# Editing a minibinder against a YlbF family regulator

The target is a bacterial YlbF family regulator.

Target sequence: MTTLSPEIEQAARTLGQALRANPAVQAYLEAAQRVAADPEAADLEKQLYATYEALIARQQKGEQIPREEVEAFYALRDRFFSHPVVQERENALQPLKSLFLEAGVELSAPLGVDYTTLAQKG

Starting binder: SEKEELEKELEELENNFDNFLKQAALFAEGLKEMGADDRMLDVFYEMFLRIAEPYFKRKAELEEKLKKYS

The predicted pose of the binder on its target:
């Protein structure tokens, strides 16, 4: 991996510091730490990501995934996301969705035509 | 000409989108520096894909219109 320029590294660090100060981000990070600290939830998450990645790799190689394995994946997903500490993290994530959308809209506006004008041209 | 105007618009759209992607990548690096977990990054990418959808739609429209002049 090539080392990032000092300017880009500093910009990312500055952004990270500003994000860490945001109360909604702090609440999410605290909820995420509780998931990582809960042995059952942390193990379920590890299993979920590992299983998902394995299924994707097999599909990319043209393998047909048996229905039973797909159903087991969905059962694992449902079990993980029904876990109480995971639900708390999901609740804390909702305000961040708005933050990310607002940031994305702002990043798209100064660089070109506004969103509505771009969609109407043609 | 209409062809030249469409080609200029497509170039501007592609340049603006490239700049948007660079800014999104910097934002993602900021999230990683902050300590974002995989779940937060997944949601970040989902939200930014929603913002990118009109760019892809408009690009396809311009490319379709330009077929009339090839």
């Amino acid at each position: 991996m090539t080392t990032l320029s000092p300017e880009i590294e500093q910009a990312a660090r500055t952004l990270g510091q500003a994000l860490r100060a945001n109360p909604a981000v702090q609440a999410y990070l605290e909820a995420a730490q509780r998931v990582a600290a809960d042995p059952e939830a942390a193990d379920l998450e590890k299993q979920l990501y590992a299983t998902y990645e394995a299924l994707i790799a097999r599909q990319q190689k043209g393998e047909q995934i048996p229905r039973e394995e797909v159903e087991a994946f969905y059962a694992l997903r449902d079990r993980f996301f029904s876990h109480p500490v995971v639900q708390e993290r999901e609740n804390a994530l909702q305000p961040l969705k708005s933050l990310f959308l607002e940031a994305g809209v702002e990043l798209s506006a100064p660089l070109g035509v506004d969103y509505t004008t771009l969609a109407q041209k043609g | 000409s209409e062809k030249e105007e469409l080609e200029k618009e497509l170039e501007e759209l592609e340049n603006n989108f490239d700049n948007f992607l660079k800014q999104a990548a910097l934002f993602a690096e900021g999230l990683k520096e902050m300590g974002a977990d995989d779940r937060m990054l997944d949601v970040f990418y989902e939200m930014f894909l929603r913002i990118a959808e009109p760019y892809f739609k408009r690009k396809a429209e311009l490319e379709e219109k330009l077929k009339k002049y090839s």

Nothing here was measured: every structure and outcome is a computer prediction.

## N19W + L26W

Is predicted binding tighter, looser or the same with N19W + L26W?

Result: About the same, so the starting binder remains the template.

In binder helix 1, W26 trades leucine's packing on target A11 and A12 for I8 and L15. W19, like the asparagine before it, only grazes the target. The extra bulk brings no evident gain.

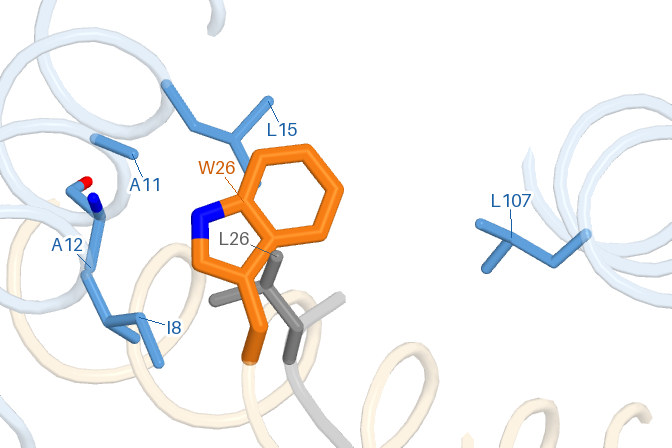
L26W near target I8, A11, A12 and L15, with the old side chain gray, the new one orange and target residues blue. Only one of the repeated predictions is pictured each time, with dashes for its possible hydrogen bonds; a bond that most other predictions lack is treated as absent in the text.

## E9N + N16D

Does E9N + N16D lose predicted affinity?

Result: No, it is roughly preserved, and the template stays.

Binder position 9 has no steady target contact in either form. D16, in helix 1, keeps asparagine's packing on target L111 and adds P110, to little apparent effect.

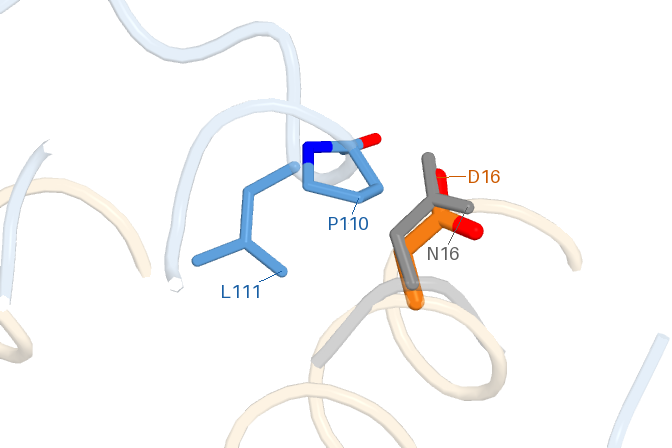
N16D beside target P110 and L111, with the old binder laid onto the new pose.

## E29K + P54V

Would skipping E29K + P54V mean missing a better binder?

Result: No, predicted binding declines.

K29 in helix 1 gains packing on target L4, E9 and A12. In helix 2, V54 leaves proline's partner, target Y115, for V113 and L118, while binder M47 and I51 each lose some packing. That disturbance may outweigh the new contacts.

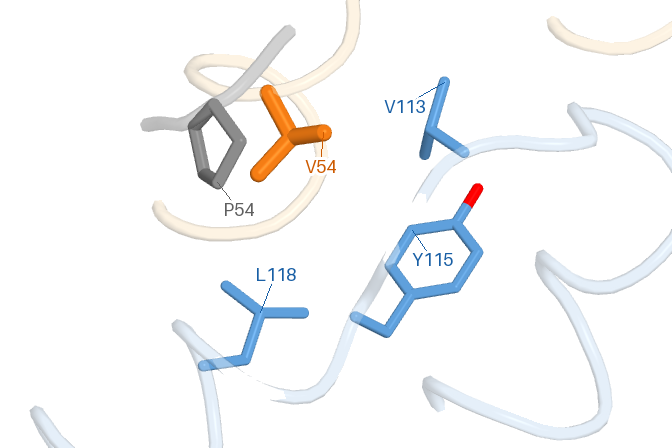
P54V among target V113, Y115 and L118.

## D38E + M47D

Is D38E + M47D a stronger binder?

Result: No, it is predicted to be weaker.

Both edits lie in helix 2. Position 38 still packs on target Y49, but D47 scarcely reaches the K97, F100 and L101 patch that methionine covered. A short, charged side chain probably suits this largely greasy surface poorly.

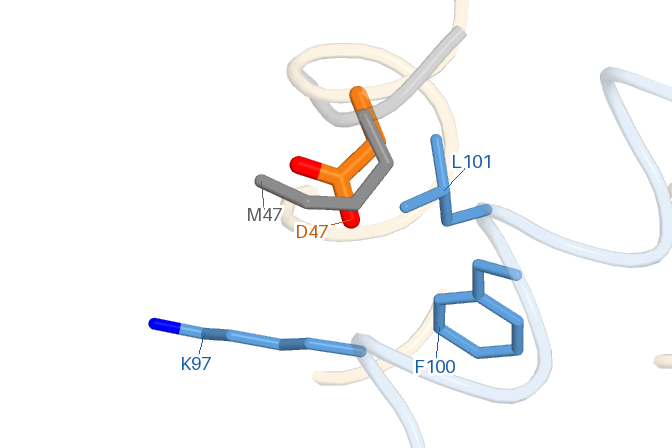
M47D facing target K97, F100 and L101.

## F20Y + P54D

What is the predicted verdict on F20Y + P54D?

Result: Looser binding.

Binder Y20 keeps phenylalanine's contacts with target G104, L107 and S108. D54 loses the packing on target Y115, and contacts at binder N16, F27 and M47 slip too. Position 54 is the likelier culprit, though neither edit is tested alone.

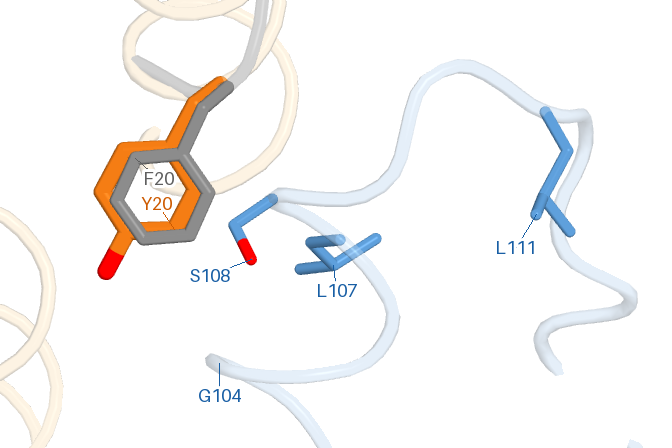
F20Y against target G104, L107, S108 and L111.

## Q23A + M47Q

Does Q23A + M47Q give up affinity?

Result: No, it gains predicted affinity and becomes the template.

A23 in helix 1 still packs on target L107 despite its small size. Q47 retains methionine's contacts with target K97, F100 and L101, plausibly because glutamine, unlike aspartate, is long and uncharged. Elsewhere, binder K22 meets target L4 and binder E33 hydrogen-bonds to target Q17. Either edit could account for the gain.

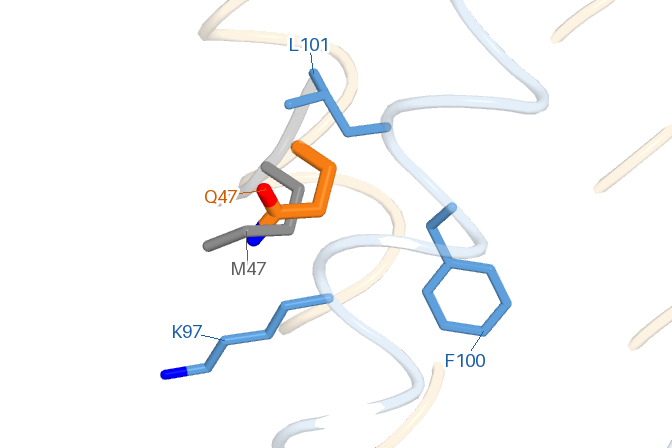
M47Q against target K97, F100 and L101.

## R50K + K57M

Would passing over R50K + K57M cost us a better binder?

Result: No, it is predicted to bind about the same.

Both helix 2 positions are peripheral before and after: 50 only brushes target L101, and 57 makes no lasting contact.

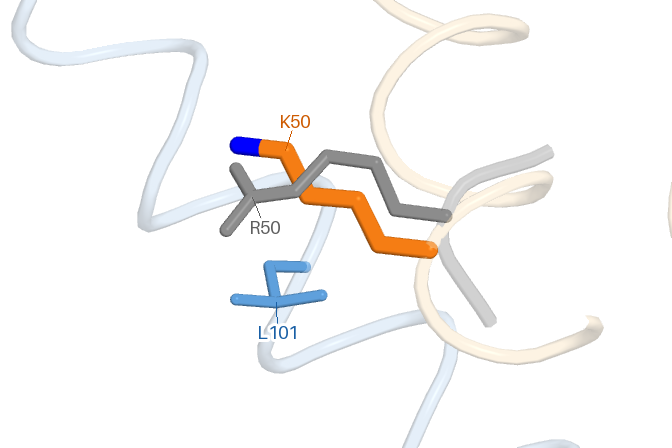
R50K near target L101.

## N19Q + F27I

Does N19Q + F27I bind more strongly?

Result: Yes, the prediction is stronger, and both edits join the template.

Where binder N19 packed on target L4, the longer Q19 hydrogen-bonds to the backbone of target S5. I27 gives up phenylalanine's contacts with target L15, L19 and A103, sitting instead on A12 and G16. Binder F20 picks up target L107 and Y115. A smaller residue at 27 may let helix 1 settle better, but the new hydrogen bond could also contribute.

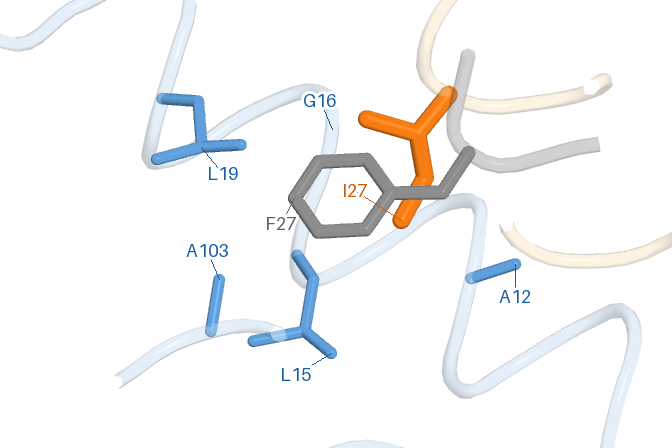
F27I among target A12, L15, G16, L19 and A103.

## D18T + G30M + I51V

Tighter, looser or the same for D18T + G30M + I51V?

Result: Tighter in the prediction, making this the new template.

Binder G30 hardly reached the target, whereas M30 lies across target R13, G16, Q17 and R20. Methionine can cover both the exposed glycine and the aliphatic stems of its neighbors, and it favors helices more than glycine does. V51 keeps target G104 and V105 but releases L101 and Y115, while position 18 stays marginal. M30 is an appealing explanation, though it is not isolated.

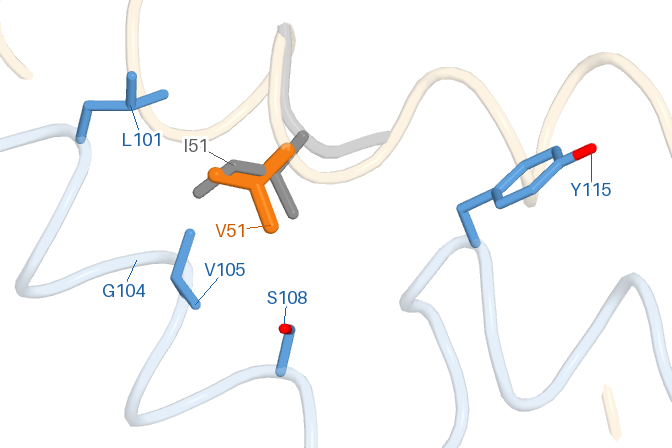
I51V near target L101, G104, V105, S108 and Y115.

## I27W + Y55M

Is affinity lost with I27W + Y55M?

Result: Yes, the predicted loss is large.

W27 keeps isoleucine's partners, adds target L19, A103, G104 and L107, and hydrogen-bonds to the backbone of A12. Yet binder N15 and Q19 lose contacts with target T2, and binder E33 loses its salt bridge to target R20. M55 drops tyrosine's faint touch on target L118. The big indole may wedge helix 1 out of place despite its added contacts.

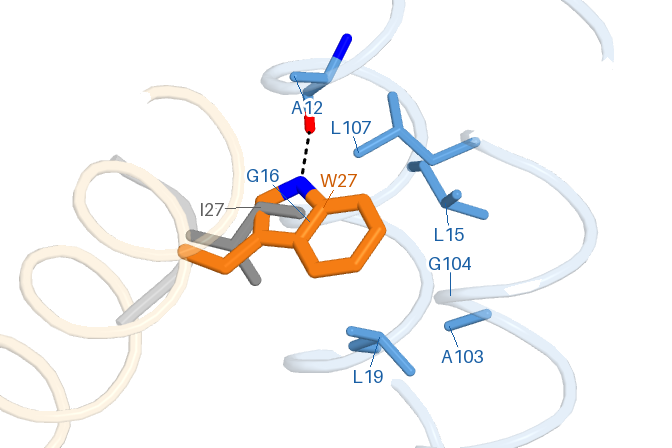
I27W among target A12, L15, G16, L19, A103, G104 and L107.

## N15E + M30H + A36Y

If we shelve N15E + M30H + A36Y, do we miss a better binder?

Result: No, predicted binding falls sharply.

H30 keeps target G16 and R20 but loses R13 and Q17, perhaps because a rigid ring cannot follow the surface as methionine does. E15 loses the hydrogen bond to target T2, and binder Q19 loses its bond to target S5. Loop position 36 only skims target L29 either way.

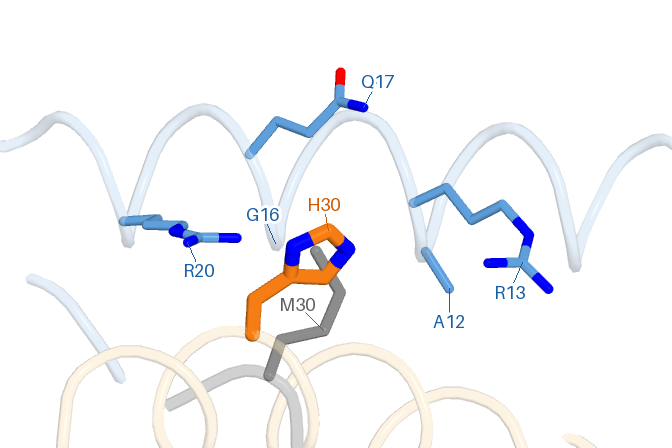
M30H facing target A12, R13, G16, Q17 and R20.

## N15A + D37E

Is N15A + D37E the stronger binder?

Result: No, it is expected to bind about as well.

A15 gives up the hydrogen bond to target T2, suggesting that bond is dispensable. In the binder's loop, E37 preserves aspartate's hydrogen bond to target Y28 and salt bridge with R89. It adds packing on target A32 but also approaches the like-charged E45.

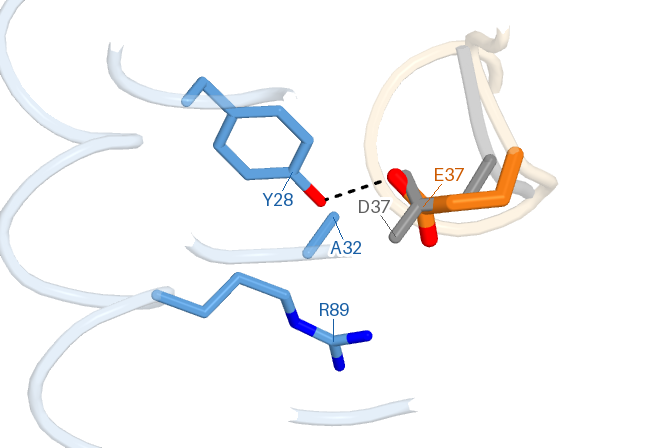
D37E beside target Y28, A32 and R89.

## L26M + E33V

How does the prediction rate L26M + E33V: tighter, looser or the same?

Result: About the same.

M26 extends leucine's packing on target R13 to E9 and A12, while V33 forfeits the salt bridge with target R20. The changes may cancel, or neither may matter much.

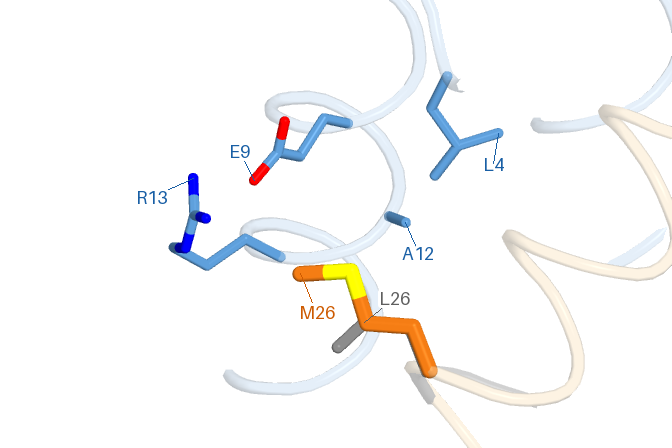
L26M near target L4, E9, A12 and R13.

## Q19N + M34G + V43L

Does affinity drop with Q19N + M34G + V43L?

Result: No, predicted affinity holds about level.

N19 loses the bond to target S5, retaining only L4. G34 abandons methionine's packing on target R20, V25 and L29. In helix 2, L43 adds target L96 and F100 to valine's L93 and K97, which may offset those losses.

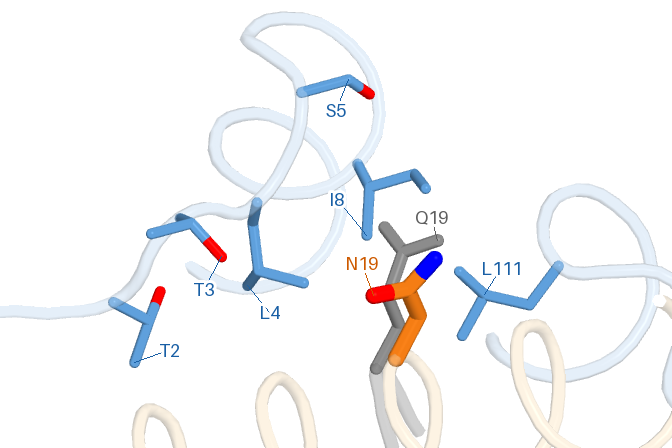
Q19N near target T2, T3, L4, S5, I8 and L111.

## N15D + A23V + P54V

Would leaving out N15D + A23V + P54V forfeit a better binder?

Result: No, modelled binding weakens.

D15 loses target T2. V23 adds target A12 to L4 and L107, but binder F20 loses L107, possibly through crowding. V54 keeps target Y115 and L118 and adds V113, so lost packing at 54 cannot explain this decline.

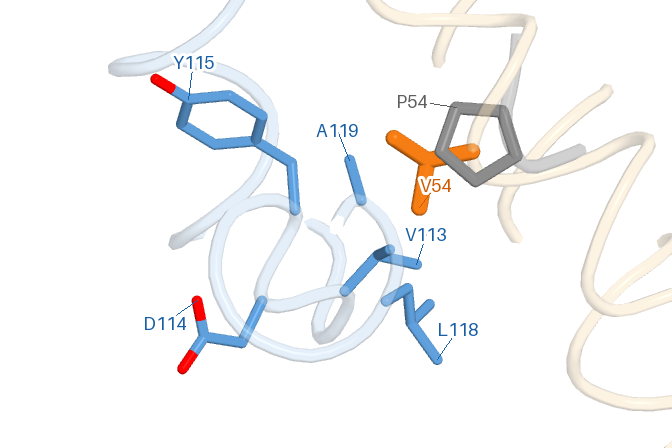
P54V beside target V113, D114, Y115, L118 and A119.

## N15D + R39A

Does N15D + R39A make a stronger binder?

Result: No, predicted binding is about level.

A39 in helix 2 loses arginine's salt bridge with target E90 and most of its touch on L93, but also removes a positive charge near target R89. D15 again loses its bond to target T2. Its tolerance here points toward A23V or P54V as the previous mutant's problem.

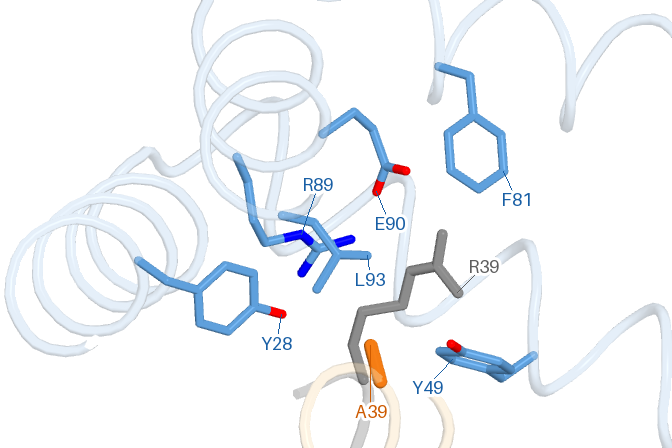
R39A near target Y28, R89, E90 and L93.

## What this target wants

The best design carries D18T + N19Q + Q23A + F27I + G30M + M47Q + I51V and is predicted to bind far better than the start, with a confidently modelled interface.

Final binder: SEKEELEKELEELENNFTQFLKAAALIAEMLKEMGADDRMLDVFYEQFLRVAEPYFKRKAELEEKLKKYS

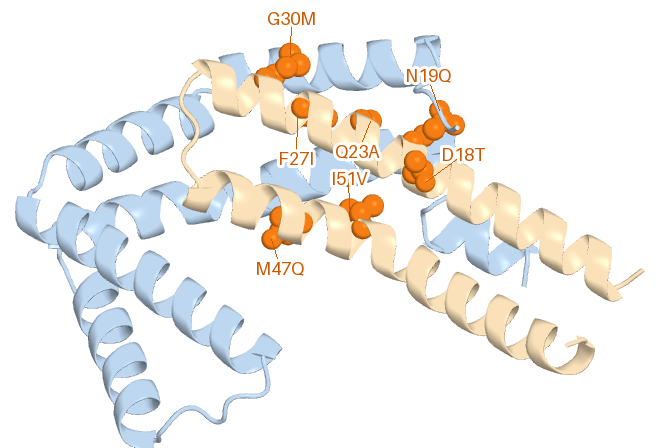
The final complex, with the target pale blue, the binder pale orange and changed side chains as orange spheres.

Because edits came in groups, preferences at single positions are inferences. On binder helix 1, the predictions favor compact side chains at 23 and 27, facing target L107 and the A12 to G16 stretch. They favor a long, flexible one at 30, spanning target R13 to R20. Aromatic F20 covers target L107 to V113, and Q19 offers a hydrogen bond to the target's S5 backbone, though it may be replaceable.

In the loop, either acidic residue at 37 pairs with target Y28 and R89. On helix 2, hydrophobic M40, V43, F44, F48 and V51 cover the target from L93 to L107, although M40, F44 and F48 are never varied. Position 47 suits a long, uncharged side chain over target K97, F100 and L101.

The predictions argue for avoiding tryptophan at 27, histidine at 30 and aspartate at 47, and for keeping P54, since every mutant that replaces it fares worse.